Nanobody design against a Gemella terminase

The target is a terminase from Gemella, possibly a single domain of it: MKKFLLEKINQPDNILEIEKVNRYMQFVELIAKLKQDIKKQGVTIVVENGSQSYIKTHPAIAEISKLNTSMLAIERTWNFKVDYIEDINDDDLI

The starting nanobody, numbered sequentially rather than by an antibody scheme: QVQLQESGGGLVQPGGSLRLSCAASGDVSSIFSVGWYRQSPGKQRELVATIFFLGATNHVYSVKGRFTISRENAKNAWYLQMNSLKPEDTGVYYCHALLFSDEESWGQGTQVTVSS

Backbone model:
């Protein structure tokens, strides 16, 4: 994945693009670990508060959602090398 | 390993539409991205569109607004909707999968011909 992306993006030697790919892969690994925690502990957990207890959603579910949002934002920045563009771009800076 | 099979190519008049399909089998959960490439006679294979793991898409400028890549997770299938077809869109269209492992897989290709 990393080698192919760095060859195909418009800025293949850009340190920022390399950092984004590394961060994306770290998020993939972290999501896998969080999913294992949910598999072991369940989608809900019991929380103690003094003499009472409550059932709540496993905290990893919210963290997975945040990671997916960040990963999607990274995906949206990836542009493969494009065809030659006229001097005036479609998103036209005018 | 992932195996890809394209379908939906054919002969169409300028201004017409086609929808290409790419069906994946094997280790489909390992797919990071799917792309459509095309090869015109006497030219190198060129990227047309890509869809990434979480659904972000990218289209090359020459097809932007005319072609749309999409996926149907329930069927392990990806599509290229091609509208407003032009003679210069003629070529063999290939489905490509990039796996998280850096492995690649290609389909056999499907012919698209845009001619009067």
């Amino acid at each position: 994945m990393k080698k192919f992306l760095l060859e195909k993006i418009n800025q293949p030697d850009n340190i920022l693009e390399i950092e984004k790919v590394n961060r994306y892969m770290q998020f993939v690994e972290l999501i896998a670990k969080l999913k294992q925690d949910i598999k072991k502990q369940g989608v809900t957990i019991v929380v103690e508060n003094g003499s009472q207890s409550y059932i709540k959603t496993h905290p990893a579910i919210a963290e997975i959602s945040k990671l997916n949002t960040s990963m999607l934002a990274i995906e949206r920045t990836w542009n493969f090398k494009v065809d030659y563009i006229e001097d005036i771009n479609d998103d036209d800076l005018i | 390993q992932v195996q890809l099979q394209e379908s939906g190519g054919g002969l169409v008049q300028p201004g017409g539409s086609l929808r290409l399909s790419c069906a994946a089998s094997g280790d489909v959960s390992s797919i990071f991205s799917v792309g459509w490439y095309r090869q015109s006679p006497g030219k190198q294979r060129e990227l047309v569109a890509t869809i990434f793991f979480l659904g972000a898409t990218n289209h090359v400028y020459s097809v932007k607004g005319r072609f749309t890549i999409s996926r149907e997770n329930a069927k392990n299938a990806w599509y290229l909707q091609m509208n407003s077809l032009k003679p210069e869109d003629t070529g063999v269209y290939y489905c490509h999968a990039l796996l998280f492992s850096d492995e690649e897989s290609w389909g056999q290709g499907t012919q698209v011909t845009v001619s009067s």

All structures here are computed, and the effect of each edit is inferred from them rather than measured.

1. What does L99I, in the binder's CDR3, do to the starting design? It is predicted to destabilize the complex, so the starting design remains the incumbent, the best design so far. Leu99 only grazes the target's Met1, and Ile99 makes no steady contact. The binder's Leu98 also loses Met1, while its Val60 gains a contact with the target's Val82. Such a peripheral side chain may act indirectly, through the shape of the loop.

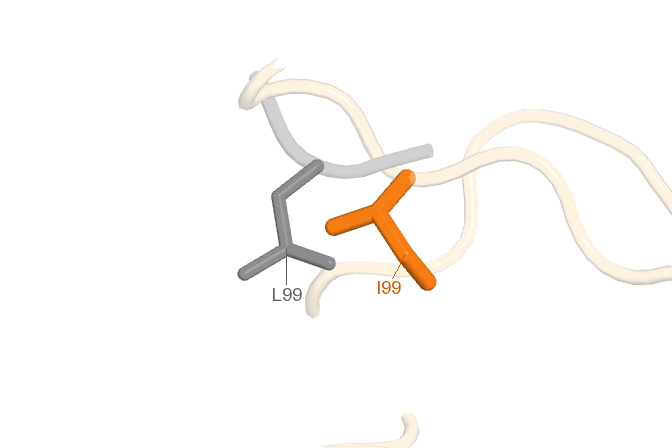
Close-up of L99I, with the old side chain gray and the new one orange; target residues, blue in these close-ups, are too distant to be drawn here. Here and below, any dashes link polar atoms that lie close in one sampled model; the description keeps to bonds found in a majority of the models.

2. How does the complex respond to D102L in CDR3? The edit is predicted to destabilize it greatly and is dropped. The binder's Asp102 rests against the target's Met1 and hydrogen-bonds to its backbone. Leucine is similar in size but has no polar group to make that bond, which may be why the variant cannot be placed reliably on the target.

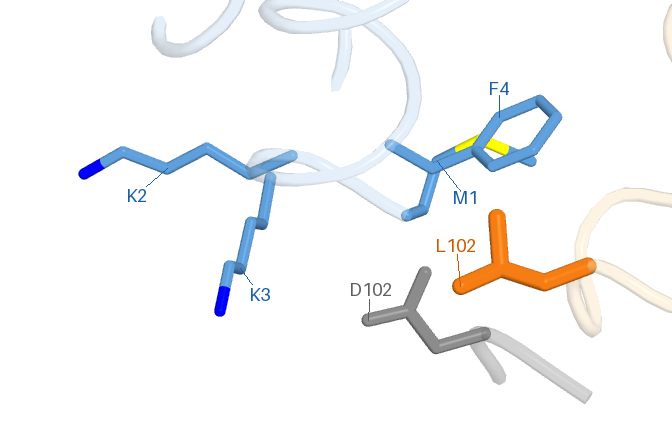
D102L beside the target's Met1, Lys2, Lys3 and Phe4.

3. What follows from F100M, also in CDR3? A large destabilization is predicted, and the incumbent stays. The binder's Phe100 only brushes the target's Met1, Tyr24 and Val28, yet with methionine the binding position becomes uncertain. Such light contacts do not account for so large an effect, though a rigid ring may support the loop better than a flexible chain.

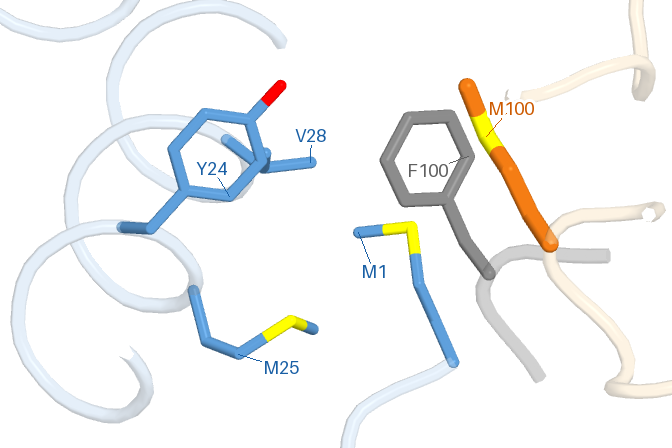
F100M with the target's Met1, Tyr24, Met25 and Val28.

4. How does L54Y, in CDR2, fare? This variant is predicted to destabilize the complex severely and is set aside. The binder's Leu54 lies against Asn68, Met71, Leu72 and Glu75 on a target helix, with its backbone hydrogen-bonded to Glu75. No dependable arrangement emerges with tyrosine, whose long ring is probably too bulky for this spot.

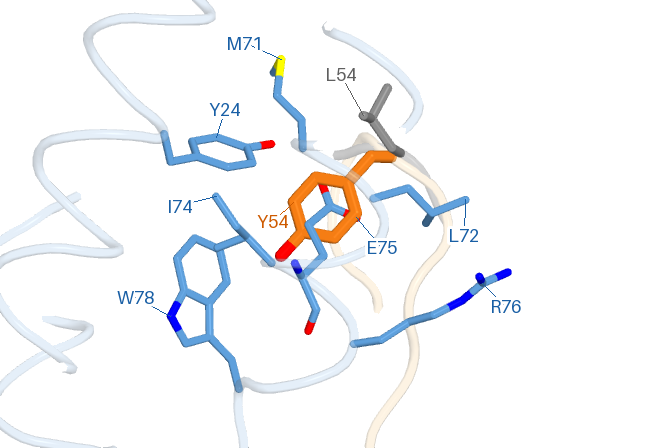
L54Y laid onto the earlier design's pose, near the target's Met71, Leu72, Glu75 and Trp78.

5. What is the effect of L98V in CDR3? It is predicted to stabilize the complex, and the variant becomes the incumbent. The binder's Leu98 touches the target's Met1 and Phe4, whereas Val98 keeps only Phe4. The binder shifts, and its Asp102 gains a contact with the target's Lys3 and a hydrogen bond to the backbone of Phe4. The shorter side chain seems to let the loop settle more closely around the start of the target chain.

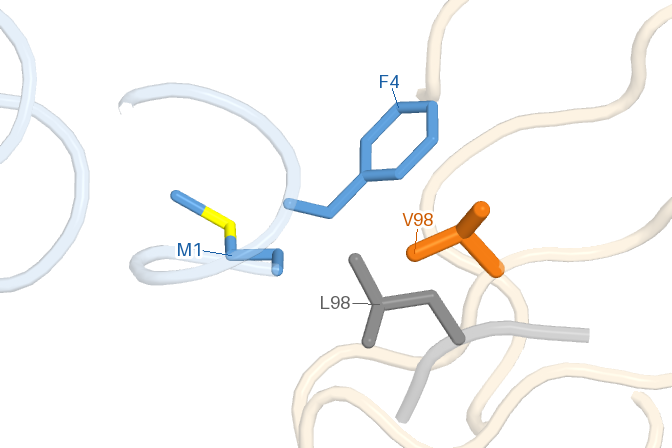
L98V next to the target's Met1 and Phe4.

6. With Val98 in place, what does N58W do in CDR2? The prediction is that it stabilizes the complex, so the incumbent now carries both L98V and N58W. Before the edit, the binder's Asn58 hydrogen-bonds to the backbone of the target's Trp78. In a shifted pose, Trp58 hydrogen-bonds to Asn79 instead and lies against Asn79 and Phe80. Tryptophan offers both a hydrogen-bond donor and a broad nonpolar face, which plausibly suits a loop with polar and aromatic residues side by side.

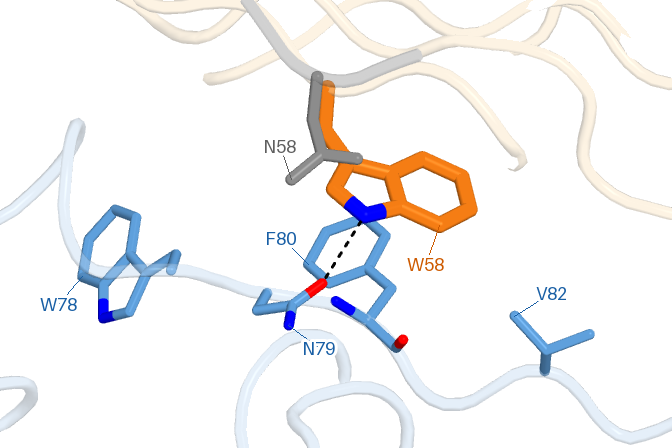
N58W with the target's Trp78, Asn79, Phe80 and Val82.

7. What happens with D102Y in CDR3? The edit is predicted to destabilize the complex sharply and is not kept. In the incumbent, the binder's Asp102 hydrogen-bonds to the backbone of the target's Met1, Lys2, Lys3 and Phe4, and touches Met1 and Lys3. The tyrosine variant finds no trustworthy position. Backbone NH groups at the start of a helix lack partners, and a compact carboxylate can cap them in a way that neither tyrosine nor leucine is likely to match.

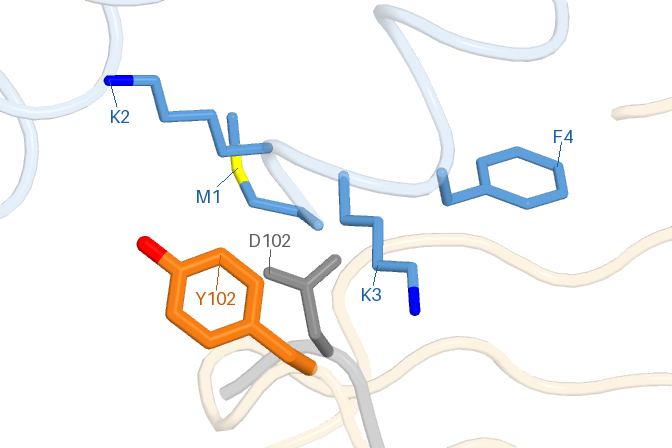
D102Y laid onto the earlier design's pose, with the target's Met1, Lys2, Lys3 and Phe4.

8. How does S101L, one position earlier in CDR3, compare with the incumbent? It is predicted to be strongly destabilizing, and Ser101 stays. Both side chains merely skim the target's Met1, so the local contacts do not explain the result. The losses lie elsewhere: the binder's Phe100 and Phe53 lose backbone hydrogen bonds to the target's Met1 and Glu75, respectively, and its Trp58 no longer rests on Asn79. Leucine may alter the turn and unsettle the wider interface.

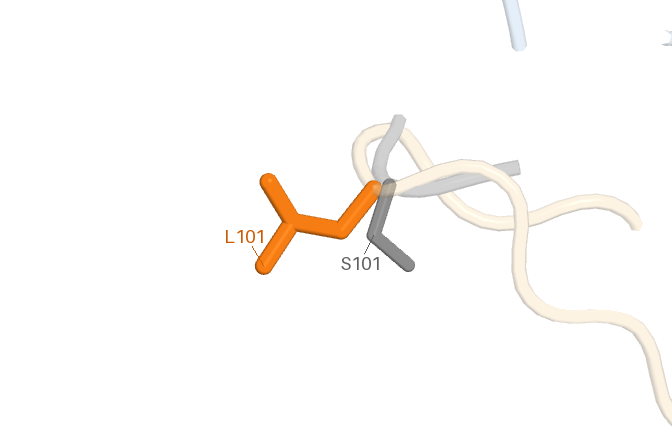
Close-up of S101L, with no target residue near enough to be drawn.

9. What comes of F32I in CDR1? A major destabilization of the complex is predicted, leaving the incumbent in place. The binder's Phe32 reaches a largely hydrophobic cluster formed by the target's Met1, Leu5, Tyr24 and Trp78. With isoleucine, the binder's placement is unresolved. The shorter, branched side chain probably cannot span the cluster as a flat ring does.

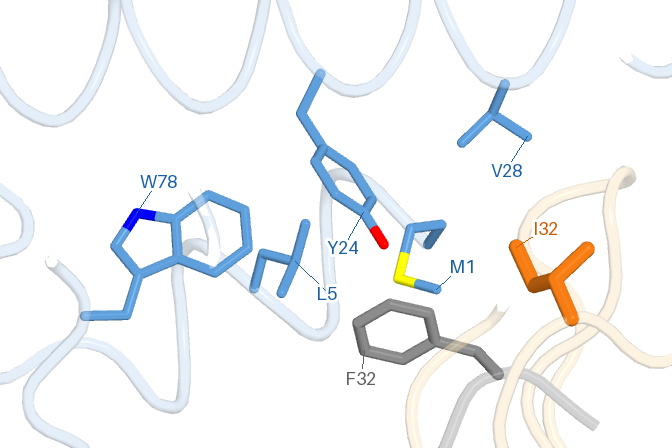
F32I among the target's Met1, Leu5, Tyr24, Val28 and Trp78.

10. What does A56V do in CDR2? It is predicted to destabilize the complex and is discarded. The binder's Ala56 sits against the target's Glu75 and Arg76 and hydrogen-bonds to Glu75 through its backbone. Val56 still touches both residues but loses the bond. The binder's Phe53 loses its own bond to Glu75, and Trp58 stops resting on the target's Asn79. The added bulk may push the loop away from the helix.

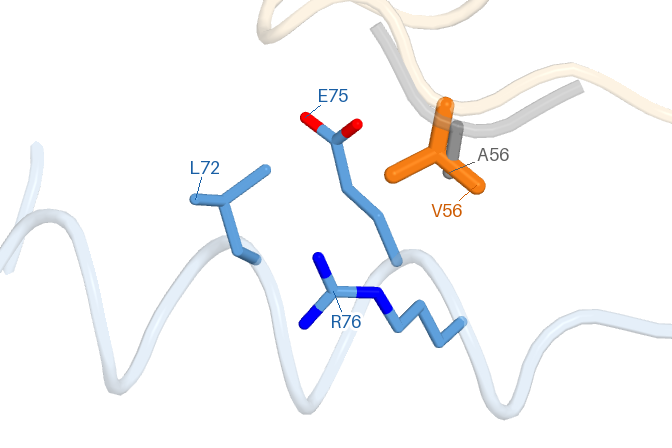
A56V beside the target's Leu72, Glu75 and Arg76.

11. And what does A56G do at the same position? Glycine is predicted to destabilize the complex greatly, so alanine is retained. The binder's Gly56 keeps the backbone hydrogen bond to the target's Glu75 but gives up the packing against Glu75 and Arg76. Glycine also makes a loop more flexible. Together with the valine result, this suggests that a single methyl group fills the space without crowding it.

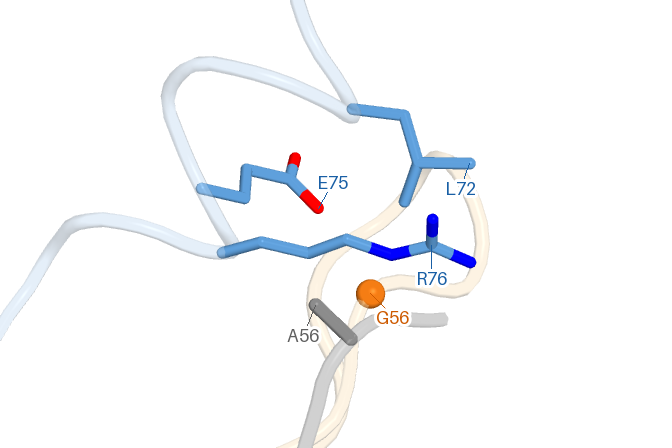
A56G beside the target's Leu72, Glu75 and Arg76.

12. How does L99T, in CDR3, turn out? The predicted stability of the complex is essentially unchanged, and the incumbent keeps Leu99. In this background the binder's residue 99 meets the target's Met1 through a hydrogen bond between the two backbones, which threonine preserves. That may be why a small polar side chain is tolerated. Isoleucine was tried in a different background, and the contacts do not clearly explain why it fared worse.

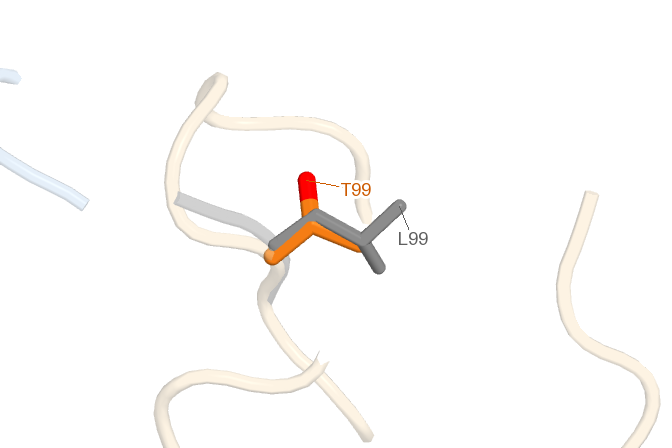
Close-up of L99T, with no target residue close enough to appear.

13. What is the result of W58D in CDR2? The edit is predicted to destabilize the complex heavily, and Trp58 stays. The binder's tryptophan hydrogen-bonds to the target's Asn79 and covers both Asn79 and Phe80. Asp58 still touches Asn79 and bonds to the backbone of Phe80, but no longer packs against Phe80. Asparagine and aspartate both make a hydrogen bond here and both trail tryptophan, so the broad ring is probably what matters.

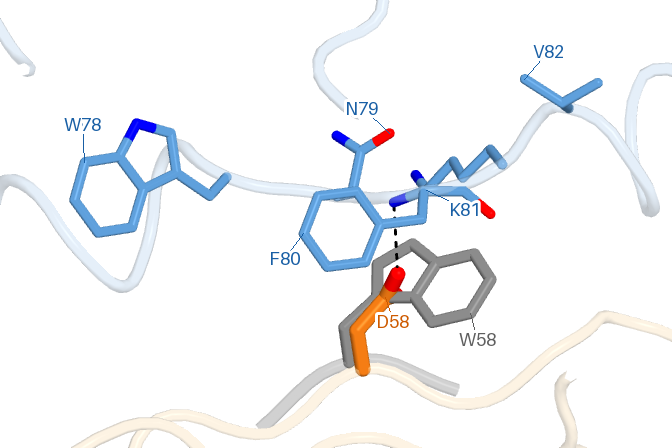
W58D with the target's Trp78, Asn79, Phe80, Lys81 and Val82.

14. What does L54V, also in CDR2, change? It is predicted to leave the complex about as stable as before, so the incumbent stands. The binder's Val54 keeps leucine's contacts with the target's Asn68, Met71, Leu72 and Glu75, including the backbone hydrogen bond. Its Phe53 gains a contact with Met71, while its Trp58 loses the hydrogen bond to Asn79. This site appears to accept a smaller aliphatic side chain much more readily than the larger tyrosine.

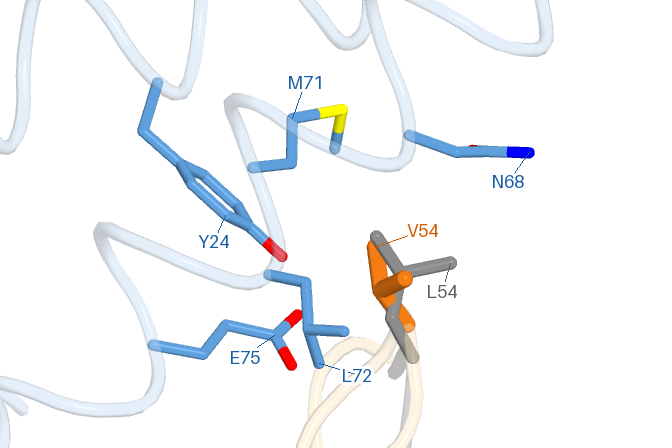
L54V with the target's Tyr24, Asn68, Met71, Leu72 and Glu75.

15. How does the complex respond to F52Y in CDR2? A steep loss of stability is predicted, and the edit is dropped. The binder's Phe52 nestles against the target's Glu75, Trp78 and Phe80. Tyrosine adds only a hydroxyl, yet the variant has no reliable binding position. There may be neither room nor a suitable partner for a polar tip between these residues.

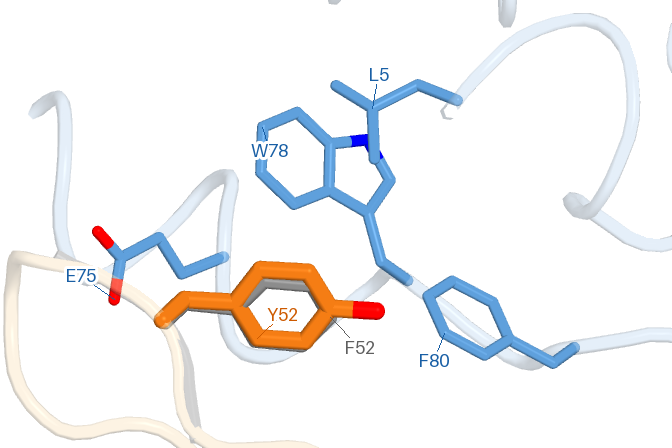
F52Y laid onto the earlier design's pose, with the target's Leu5, Glu75, Trp78 and Phe80.

16. What follows from F100L in CDR3? It is predicted to destabilize the complex, and Phe100 remains. In the incumbent, this binder residue leans on the target's Met1 and Val28, and its backbone hydrogen-bonds to that of Met1. Leu100 keeps both interactions with Met1 but loses Val28, apparently because it lacks the ring's reach.

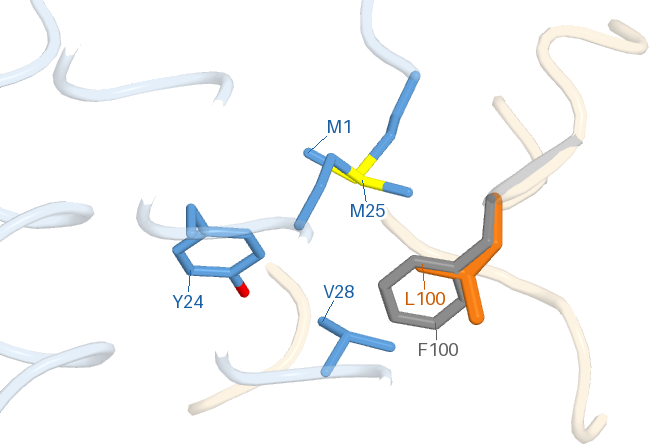
F100L with the target's Met1, Tyr24, Met25 and Val28.

17. What about F100V at the same position? Valine, too, is predicted to destabilize the complex and is not carried forward. Like leucine, the binder's Val100 holds on to the target's Met1 and lets go of Val28. Methionine, leucine and valine all fall short of phenylalanine, which suggests that the ring's size and shape count for more than hydrophobicity alone.

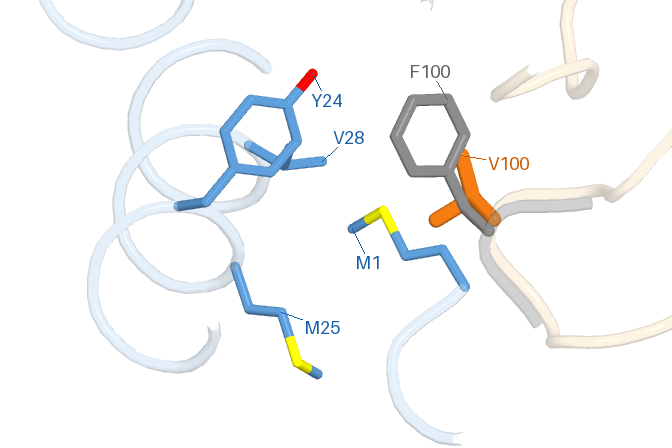
F100V with the target's Met1, Tyr24, Met25 and Val28.

18. What is the effect of F52R in CDR2? This variant is predicted to destabilize the complex drastically, so the incumbent is kept. The binder adopts a different pose, in which Arg52 forms a salt bridge with the target's Glu75, hydrogen-bonds to Asn68 and lies along Met71 and Glu75. Phenylalanine's contacts with Trp78 and Phe80 are gone, and the new polar bonds apparently cannot make up for them. As with tyrosine, a polar tip seems ill suited to the original site.

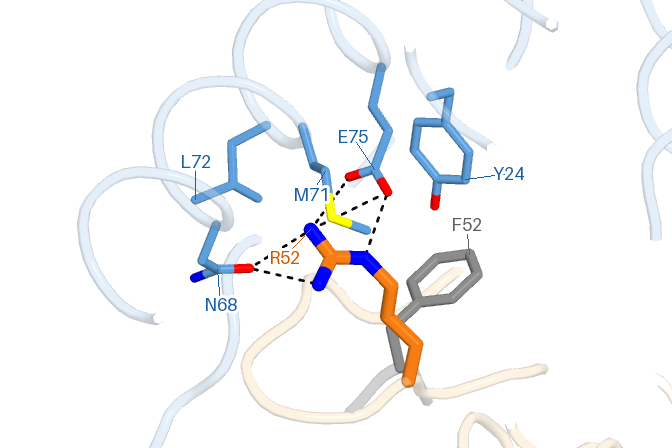
F52R with the old binder laid onto the new pose, near the target's Tyr24, Asn68, Met71, Leu72 and Glu75.

The best design overall carries L98V and N58W. It is predicted to form a far more stable complex than the starting design, and its interface is modelled with confidence.

Its sequence is: QVQLQESGGGLVQPGGSLRLSCAASGDVSSIFSVGWYRQSPGKQRELVATIFFLGATWHVYSVKGRFTISRENAKNAWYLQMNSLKPEDTGVYYCHAVLFSDEESWGQGTQVTVSS

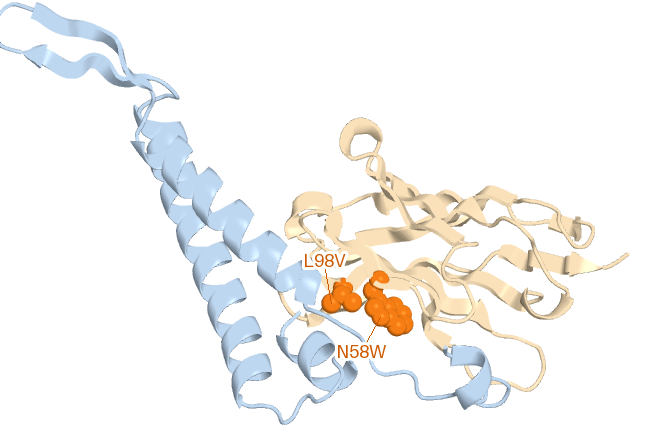
The whole final complex, with the target pale blue, the binder pale orange and the side chains that differ from the start shown as orange spheres.

For this target, the predictions favor a binder with aromatic side chains in several places: Phe32 on the target's cluster of Met1, Leu5, Tyr24 and Trp78, Phe52 against Trp78 and Phe80, Phe100 across Met1 and Val28, and Trp58 over Asn79 and Phe80. At the start of the target chain, they favor the binder's Asp102 as a backbone cap and the compact Val98 against Phe4. Along the helix bearing the target's Glu75, they favor leucine or valine at binder position 54 and alanine at 56, with the CDR2 backbone free to hydrogen-bond to Glu75. The binder's Leu47, Thr50, Val60 and His96 add contacts but are untested, and position 99 tolerates threonine.

The predictions argue against aliphatic replacements at binder positions 32 and 100, polar tips at 52, small polar residues at 58, a large ring at 54, and either valine or glycine at 56. They also disfavor giving up the carboxylate at 102, or placing isoleucine at 99 or leucine at 101, even though those last two positions have little side-chain contact with the target.